# Mutating a nanobody against an aminoacyl-tRNA synthetase anticodon-binding domain

The target is an aminoacyl-tRNA synthetase class I anticodon-binding domain-containing protein from a Dehalococcoidales bacterium.

Target sequence: MSTTVNALEKTLGCLKGSESFDHDSLEQSLRPLAEELGLKAGQLFGAIRVAVTGLTVSPPLFETMMVLGRKKCLERLEKAITKLSCMEK

Starting nanobody, numbered sequentially: EVQLVESGGGLVQPGGSLRLSCAASGRIYGTLMMGWYRQAPGKGRELVAGILVVDGDTGYADSVKGRFTISRDNAKNTLYLQMNSLRPEDTAVYYCAFYQLRGRIFRPGTVSYWGQGTLVTVSS

All structures and outcomes here are computed, and none has been confirmed by experiment.

## Round 1: G50P + D55V

G50P + D55V is predicted to diminish binding sharply, leaving no reliable pose. In the binder's CDR2, G50 grazes target V67, while D55 forms salt bridges with target K72 and R76. Valine cannot pair with those charges and proline restricts the backbone, so either could be responsible.

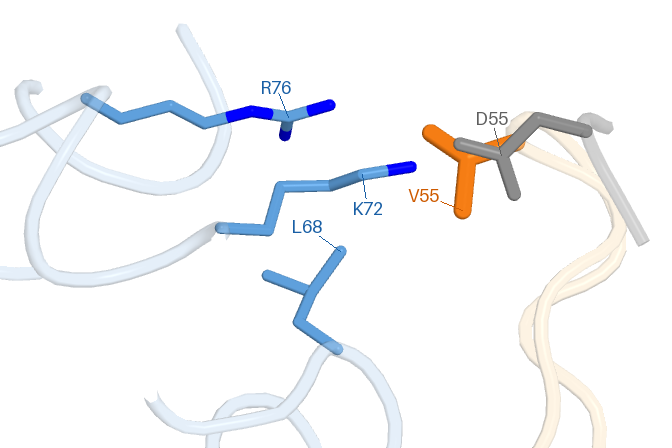
D55V on the baseline pose near target L68, K72 and R76, with the old side chain gray, the new one orange and target residues blue. These views use one predicted model apiece and draw its polar contacts as dashes; the text follows the consensus of the predictions, so the two can differ.

## Round 2: G50S + Y99L

Predicted binding falls steeply with G50S + Y99L, and the complex becomes uncertain. Y99, in CDR3, rests against target P59 and P60. Aromatic rings pack well on prolines, so leucine may be a poor substitute, though serine could also crowd position 50.

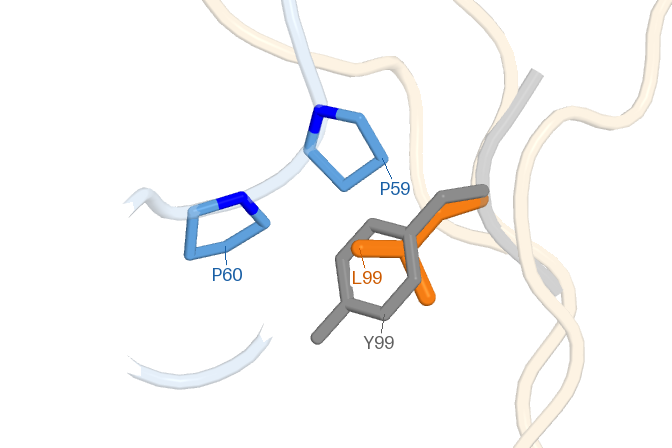
Y99L overlaid on the baseline pose beside target P59 and P60.

## Round 3: D57W + G59Y + G109L + T110L

D57W + G59Y + G109L + T110L is predicted to diminish binding greatly. The binder gives up D57's salt bridge to target K72 and adds bulk where G59 skims M66 and V67, G109 skims V57, and T110 meets S58. Crowding is plausible, but no dependable pose emerges to show it.

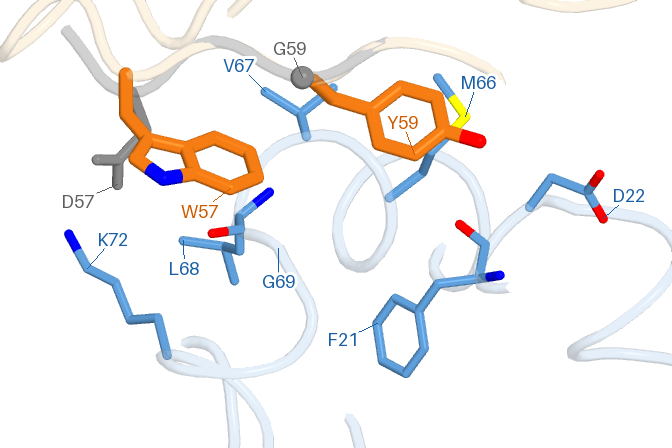
D57W and G59Y on the baseline pose, near target M66, V67, L68 and K72.

## Round 4: L52T + G59L

A large drop in predicted binding follows L52T + G59L, with no convincing placement of the binder. L52 normally covers target T64, V67 and L68. Smaller, more polar threonine probably suits that mostly hydrophobic helical patch less well, and leucine may not fit at 59.

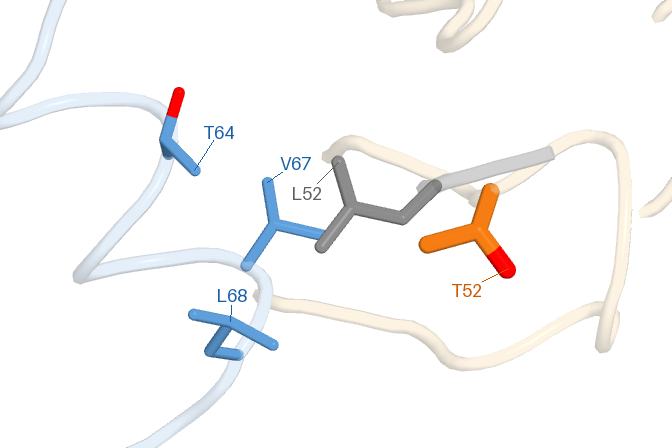
L52T superposed on the baseline pose by target T64, V67 and L68.

## Round 5: M33W + Y99I

M33W + Y99I is expected to diminish binding severely. M33, in CDR1, lies against target P59 and V67, and Y99 shares P59. Swapping flexible methionine for a rigid ring while removing the tyrosine may upset this shared packing, though the new pose is too uncertain to tell.

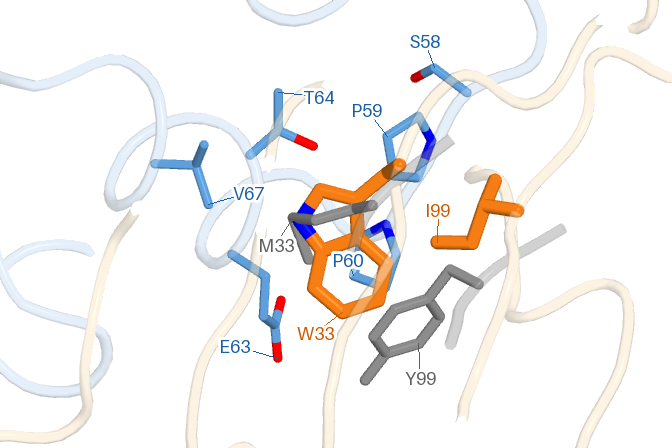
M33W and Y99I with target P59, P60 and V67.

## Round 6: I51K + L52F + G59S + Y99F

With I51K + L52F + G59S + Y99F, modelled binding is much weaker and docking is unresolved. The binder's I51, L52 and G59 all border target V67, so charge, bulk and polarity arrive together around a hydrophobic residue. Position 99 also loses its hydroxyl, and the effects cannot be separated.

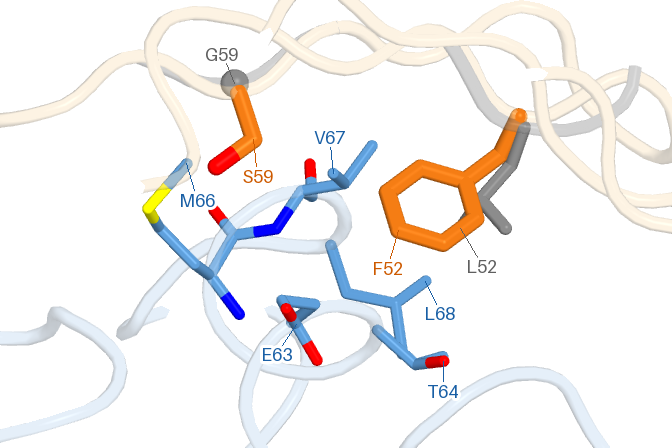
L52F and G59S on the baseline pose around target M66, V67 and L68.

## Round 7: L32I + D57L + G59T + Y99F

L32I + D57L + G59T + Y99F is predicted to diminish binding heavily, yielding no trustworthy complex. The mutations alter L32 and Y99, which both contact target P59, remove D57's charge pairing with K72, and again put a side chain at 59. No single cause stands out.

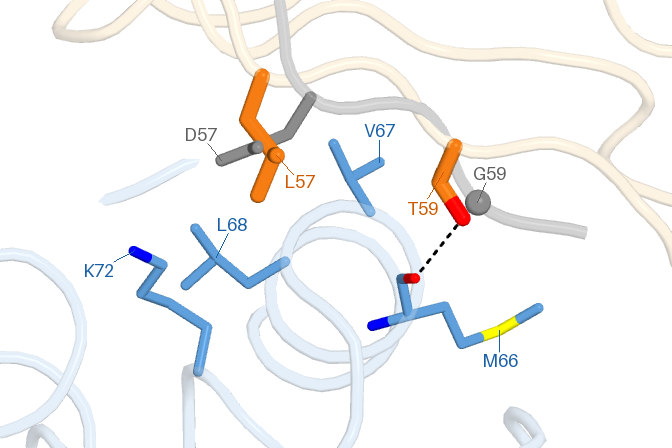
D57L and G59T near target M66, V67, L68 and K72.

## Round 8: L32V + G50L + L52M + T110I

Computed binding declines sharply for L32V + G50L + L52M + T110I, and the pose is unreliable. Valine shortens the binder's reach toward target P59, leucine and methionine reshape the surface facing V67, and isoleucine replaces a hydroxyl beside S58. Hydrophobic side chains alone apparently do not ensure a fit.

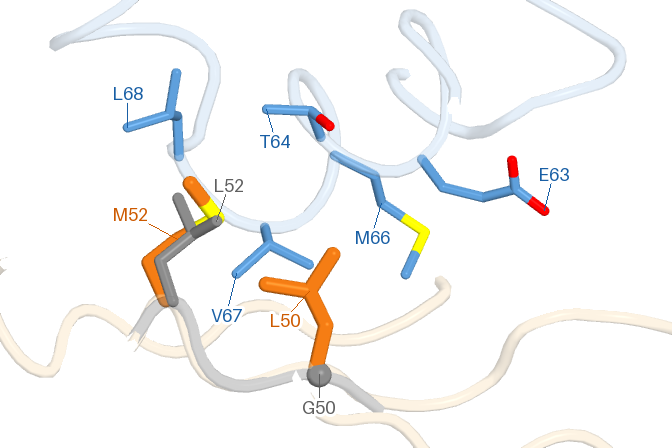
L52M and G50L on the baseline pose near target T64, V67 and L68.

## Round 9: M33D + T110V

M33D + T110V is predicted to diminish binding drastically, with no settled pose. Valine is about the size of T110, which contacts target S58. Aspartate is the likelier culprit, since it puts a charge where methionine meets nonpolar target P59 and V67.

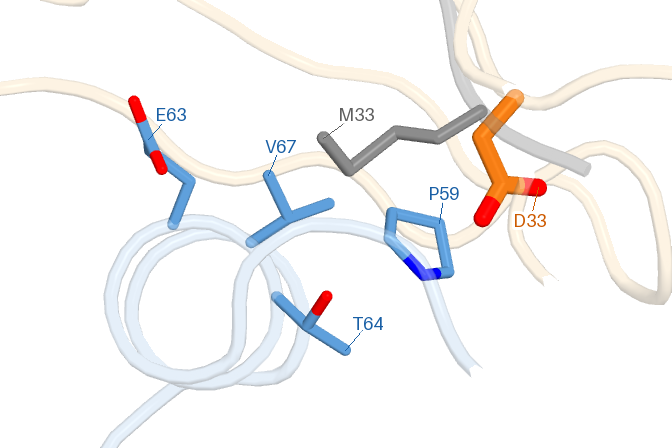
M33D laid onto the baseline pose among target P59, E63, T64 and V67.

## Round 10: D57I + G109V

D57I + G109V is predicted to boost binding, and becomes the baseline. Position 57 trades its salt bridge with target K72 for packing on L68. Binder V109 still only brushes target V57, but neighboring P108 now packs there.

The added nonpolar contact may outweigh the losses, which also include D55's bridge to K72 and M33's packing on V67. Neither mutation can take sole credit.

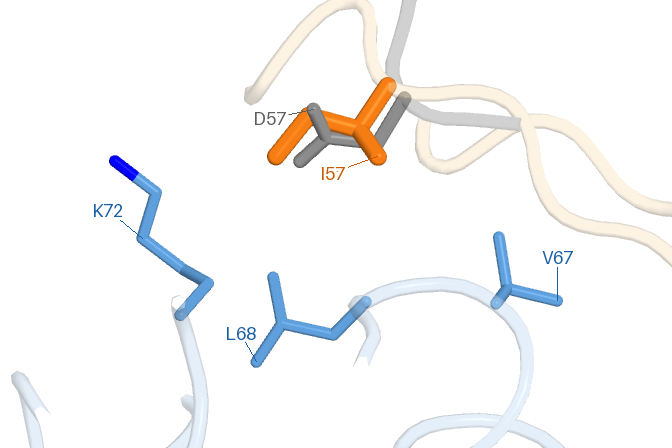
D57I beside target V67, L68 and K72.

## Round 11: G59Q + Y99H

Against the new baseline, G59Q + Y99H is predicted to diminish binding steeply and gives no credible pose. Glutamine adds a long polar side chain near target V67, while histidine offers P59 and P60 a smaller, more polar ring.

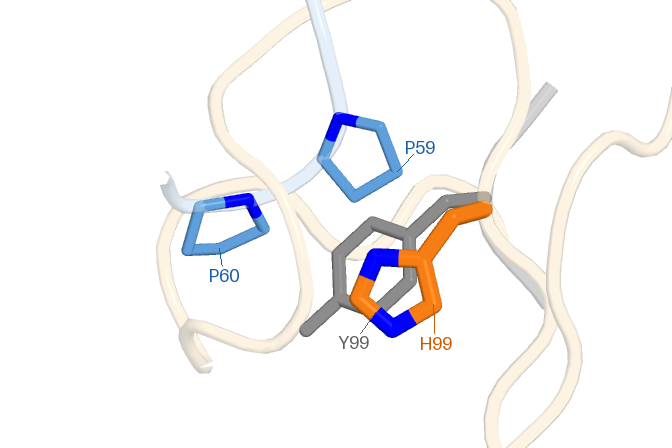
Y99H on the baseline pose next to target P59 and P60.

## Round 12: G50Y + I57F

G50Y + I57F brings a major loss of predicted binding, and the binder's placement is unclear. Aromatic rings replace the glycine by target V67 and the isoleucine on L68. Both may be too bulky against this helix.

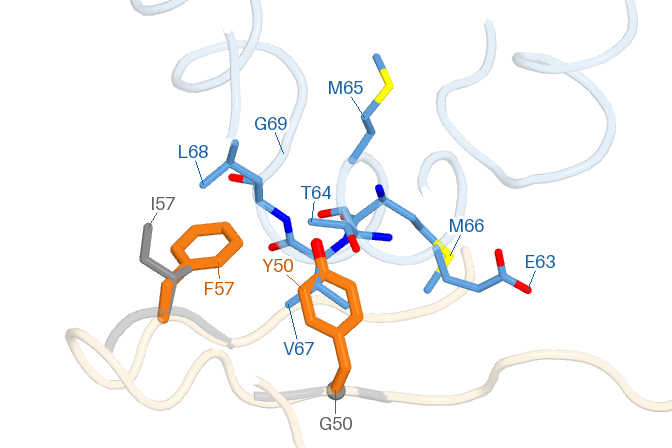
I57F and G50Y overlaid on the baseline pose along target M66, V67 and L68.

## Round 13: L32F + D55L

L32F + D55L is predicted to diminish binding substantially. F32 keeps target P59 and adds S58, but the binder's T110 loses the hydrogen bond it makes to the S58 backbone in the baseline. L55 merely grazes target R76, where aspartate made a salt bridge. The extra packing apparently cannot repay these polar losses.

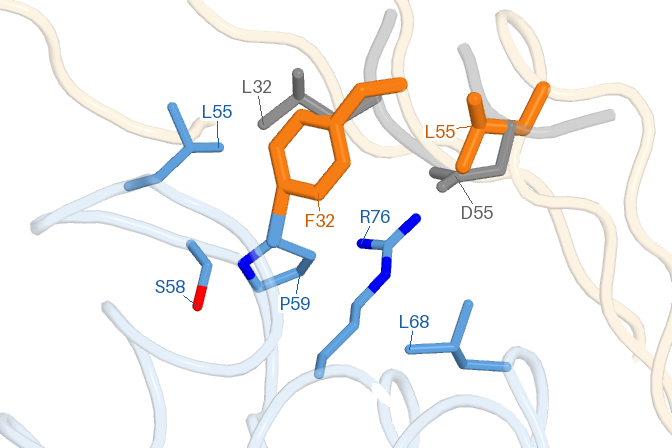
L32F and D55L with target S58, P59 and R76.

## Round 14: I28T + T31I + D55E + T110V

Predicted binding gets a boost from I28T + T31I + D55E + T110V, and all four carry forward. E55 preserves the salt bridge to target R76. V110 gives up the backbone hydrogen bond but packs against target V57 as well as S58, a plausible source of the gain. Binder positions 28 and 31 make no lasting contact before or after, so their contribution is unknown.

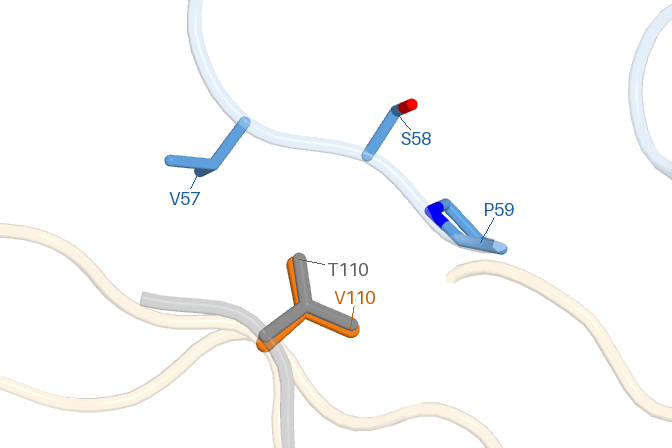
T110V alongside target V57, S58 and P59.

## Round 15: G50V + Y99F

G50V + Y99F is predicted to diminish binding by a wide margin, with no believable pose. Phenylalanine keeps a ring for target P59 and P60, so suspicion falls on the missing hydroxyl or on valine crowding the space by V67.

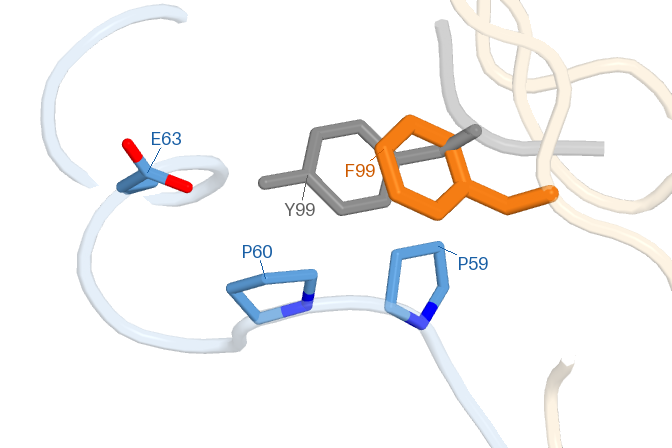
Y99F near target P59, P60 and E63.

## Round 16: I51Y + G59M

Modelled binding drops greatly with I51Y + G59M. Y51 skims target V67 just as isoleucine did. M59 now packs on target M66 and V67, and M33 regains V67, but I57 comes off L68. Filling the space at 59 may displace a more useful contact, though the contacts do not fully explain so large a drop.

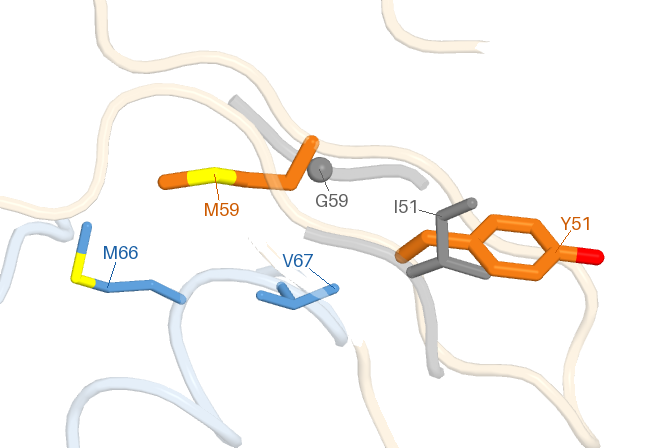
G59M and I51Y by target M66 and V67.

## Round 17: M34K + L52I

M34K + L52I is predicted to boost binding, so the pair joins the baseline. I52 covers target V67 and L68 as leucine did, and position 34 has no stable target contact either way. Binder M33 recovers its packing on V67, which suggests a subtly better fit that could stem from either mutation.

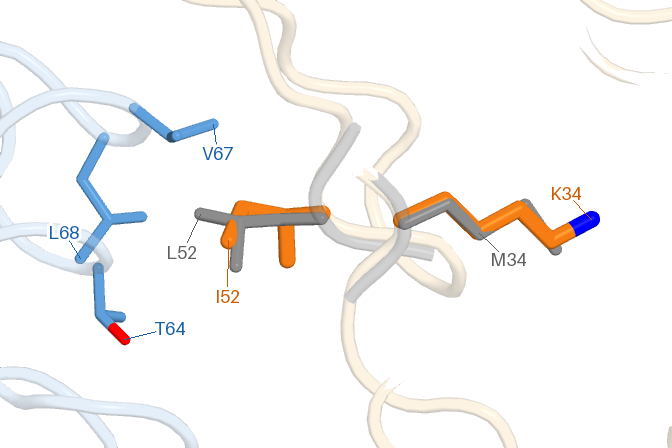
L52I and M34K with target T64, V67 and L68.

## Round 18: Y99H + L101E

Y99H + L101E is predicted to diminish binding. H99 still lies on target P59 and P60, and position 101 still only grazes V57. Elsewhere, binder Y37 loses its hydrogen bond to target E63 and I52 leaves L68. New packing of M33 on E63 and I57 on K72 apparently does not compensate.

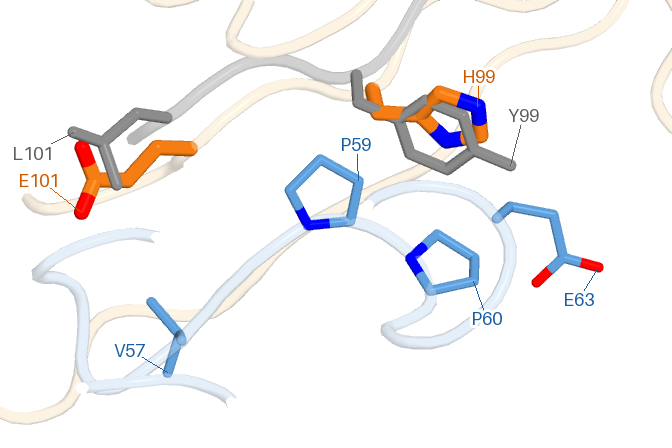
Y99H and L101E near target V57, P59, P60 and E63.

## What the target wants

The best design is the round 17 baseline, carrying I28T + T31I + M34K + L52I + D55E + D57I + G109V + T110V. Its interface is confidently modelled, and it is predicted to bind far better than the start.

Final sequence: EVQLVESGGGLVQPGGSLRLSCAASGRTYGILMKGWYRQAPGKGRELVAGIIVVEGITGYADSVKGRFTISRDNAKNTLYLQMNSLRPEDTAVYYCAFYQLRGRIFRPVVVSYWGQGTLVTVSS

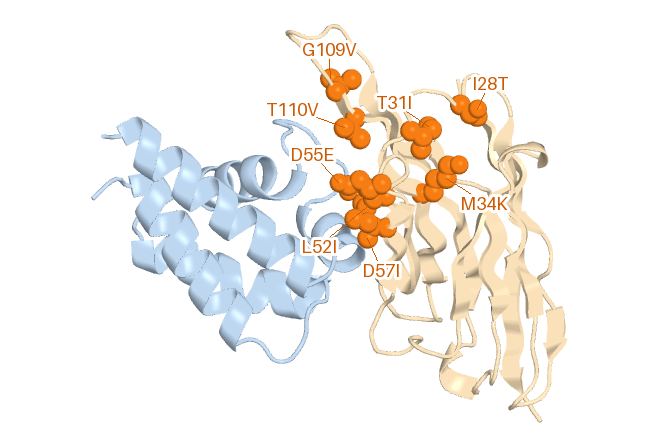
The final complex, with the target pale blue, the binder pale orange and mutated side chains as orange spheres.

The predictions favor aliphatic side chains against the target's helix: I52 on V67 and L68, I57 on L68, and M33 linking P59, T64 and V67. On the target's loop, they favor L32 against L55 and P59, Y99 across P59 and P60, P108 on V57, and V110 on V57 and S58.

An acidic residue at binder position 55 pairs with target R76, whereas the K72 salt bridges appear dispensable. The framework contributes too, with Y37 hydrogen-bonding to target E63 and L47 packing on E63 and M66. Binder D62 remains near the like-charged target D22, a possible repulsion left untested.

Every variant replacing binder G50, G59, Y99, L32 or M33 fares worse, as do those with aromatics at 52 or 57 or a hydrophobic residue at 55. These changes always come with other mutations, so the individual verdicts are tentative. Overall, the predictions favor keeping both glycines, preserving the R76 salt bridge and avoiding extra bulk around target V67.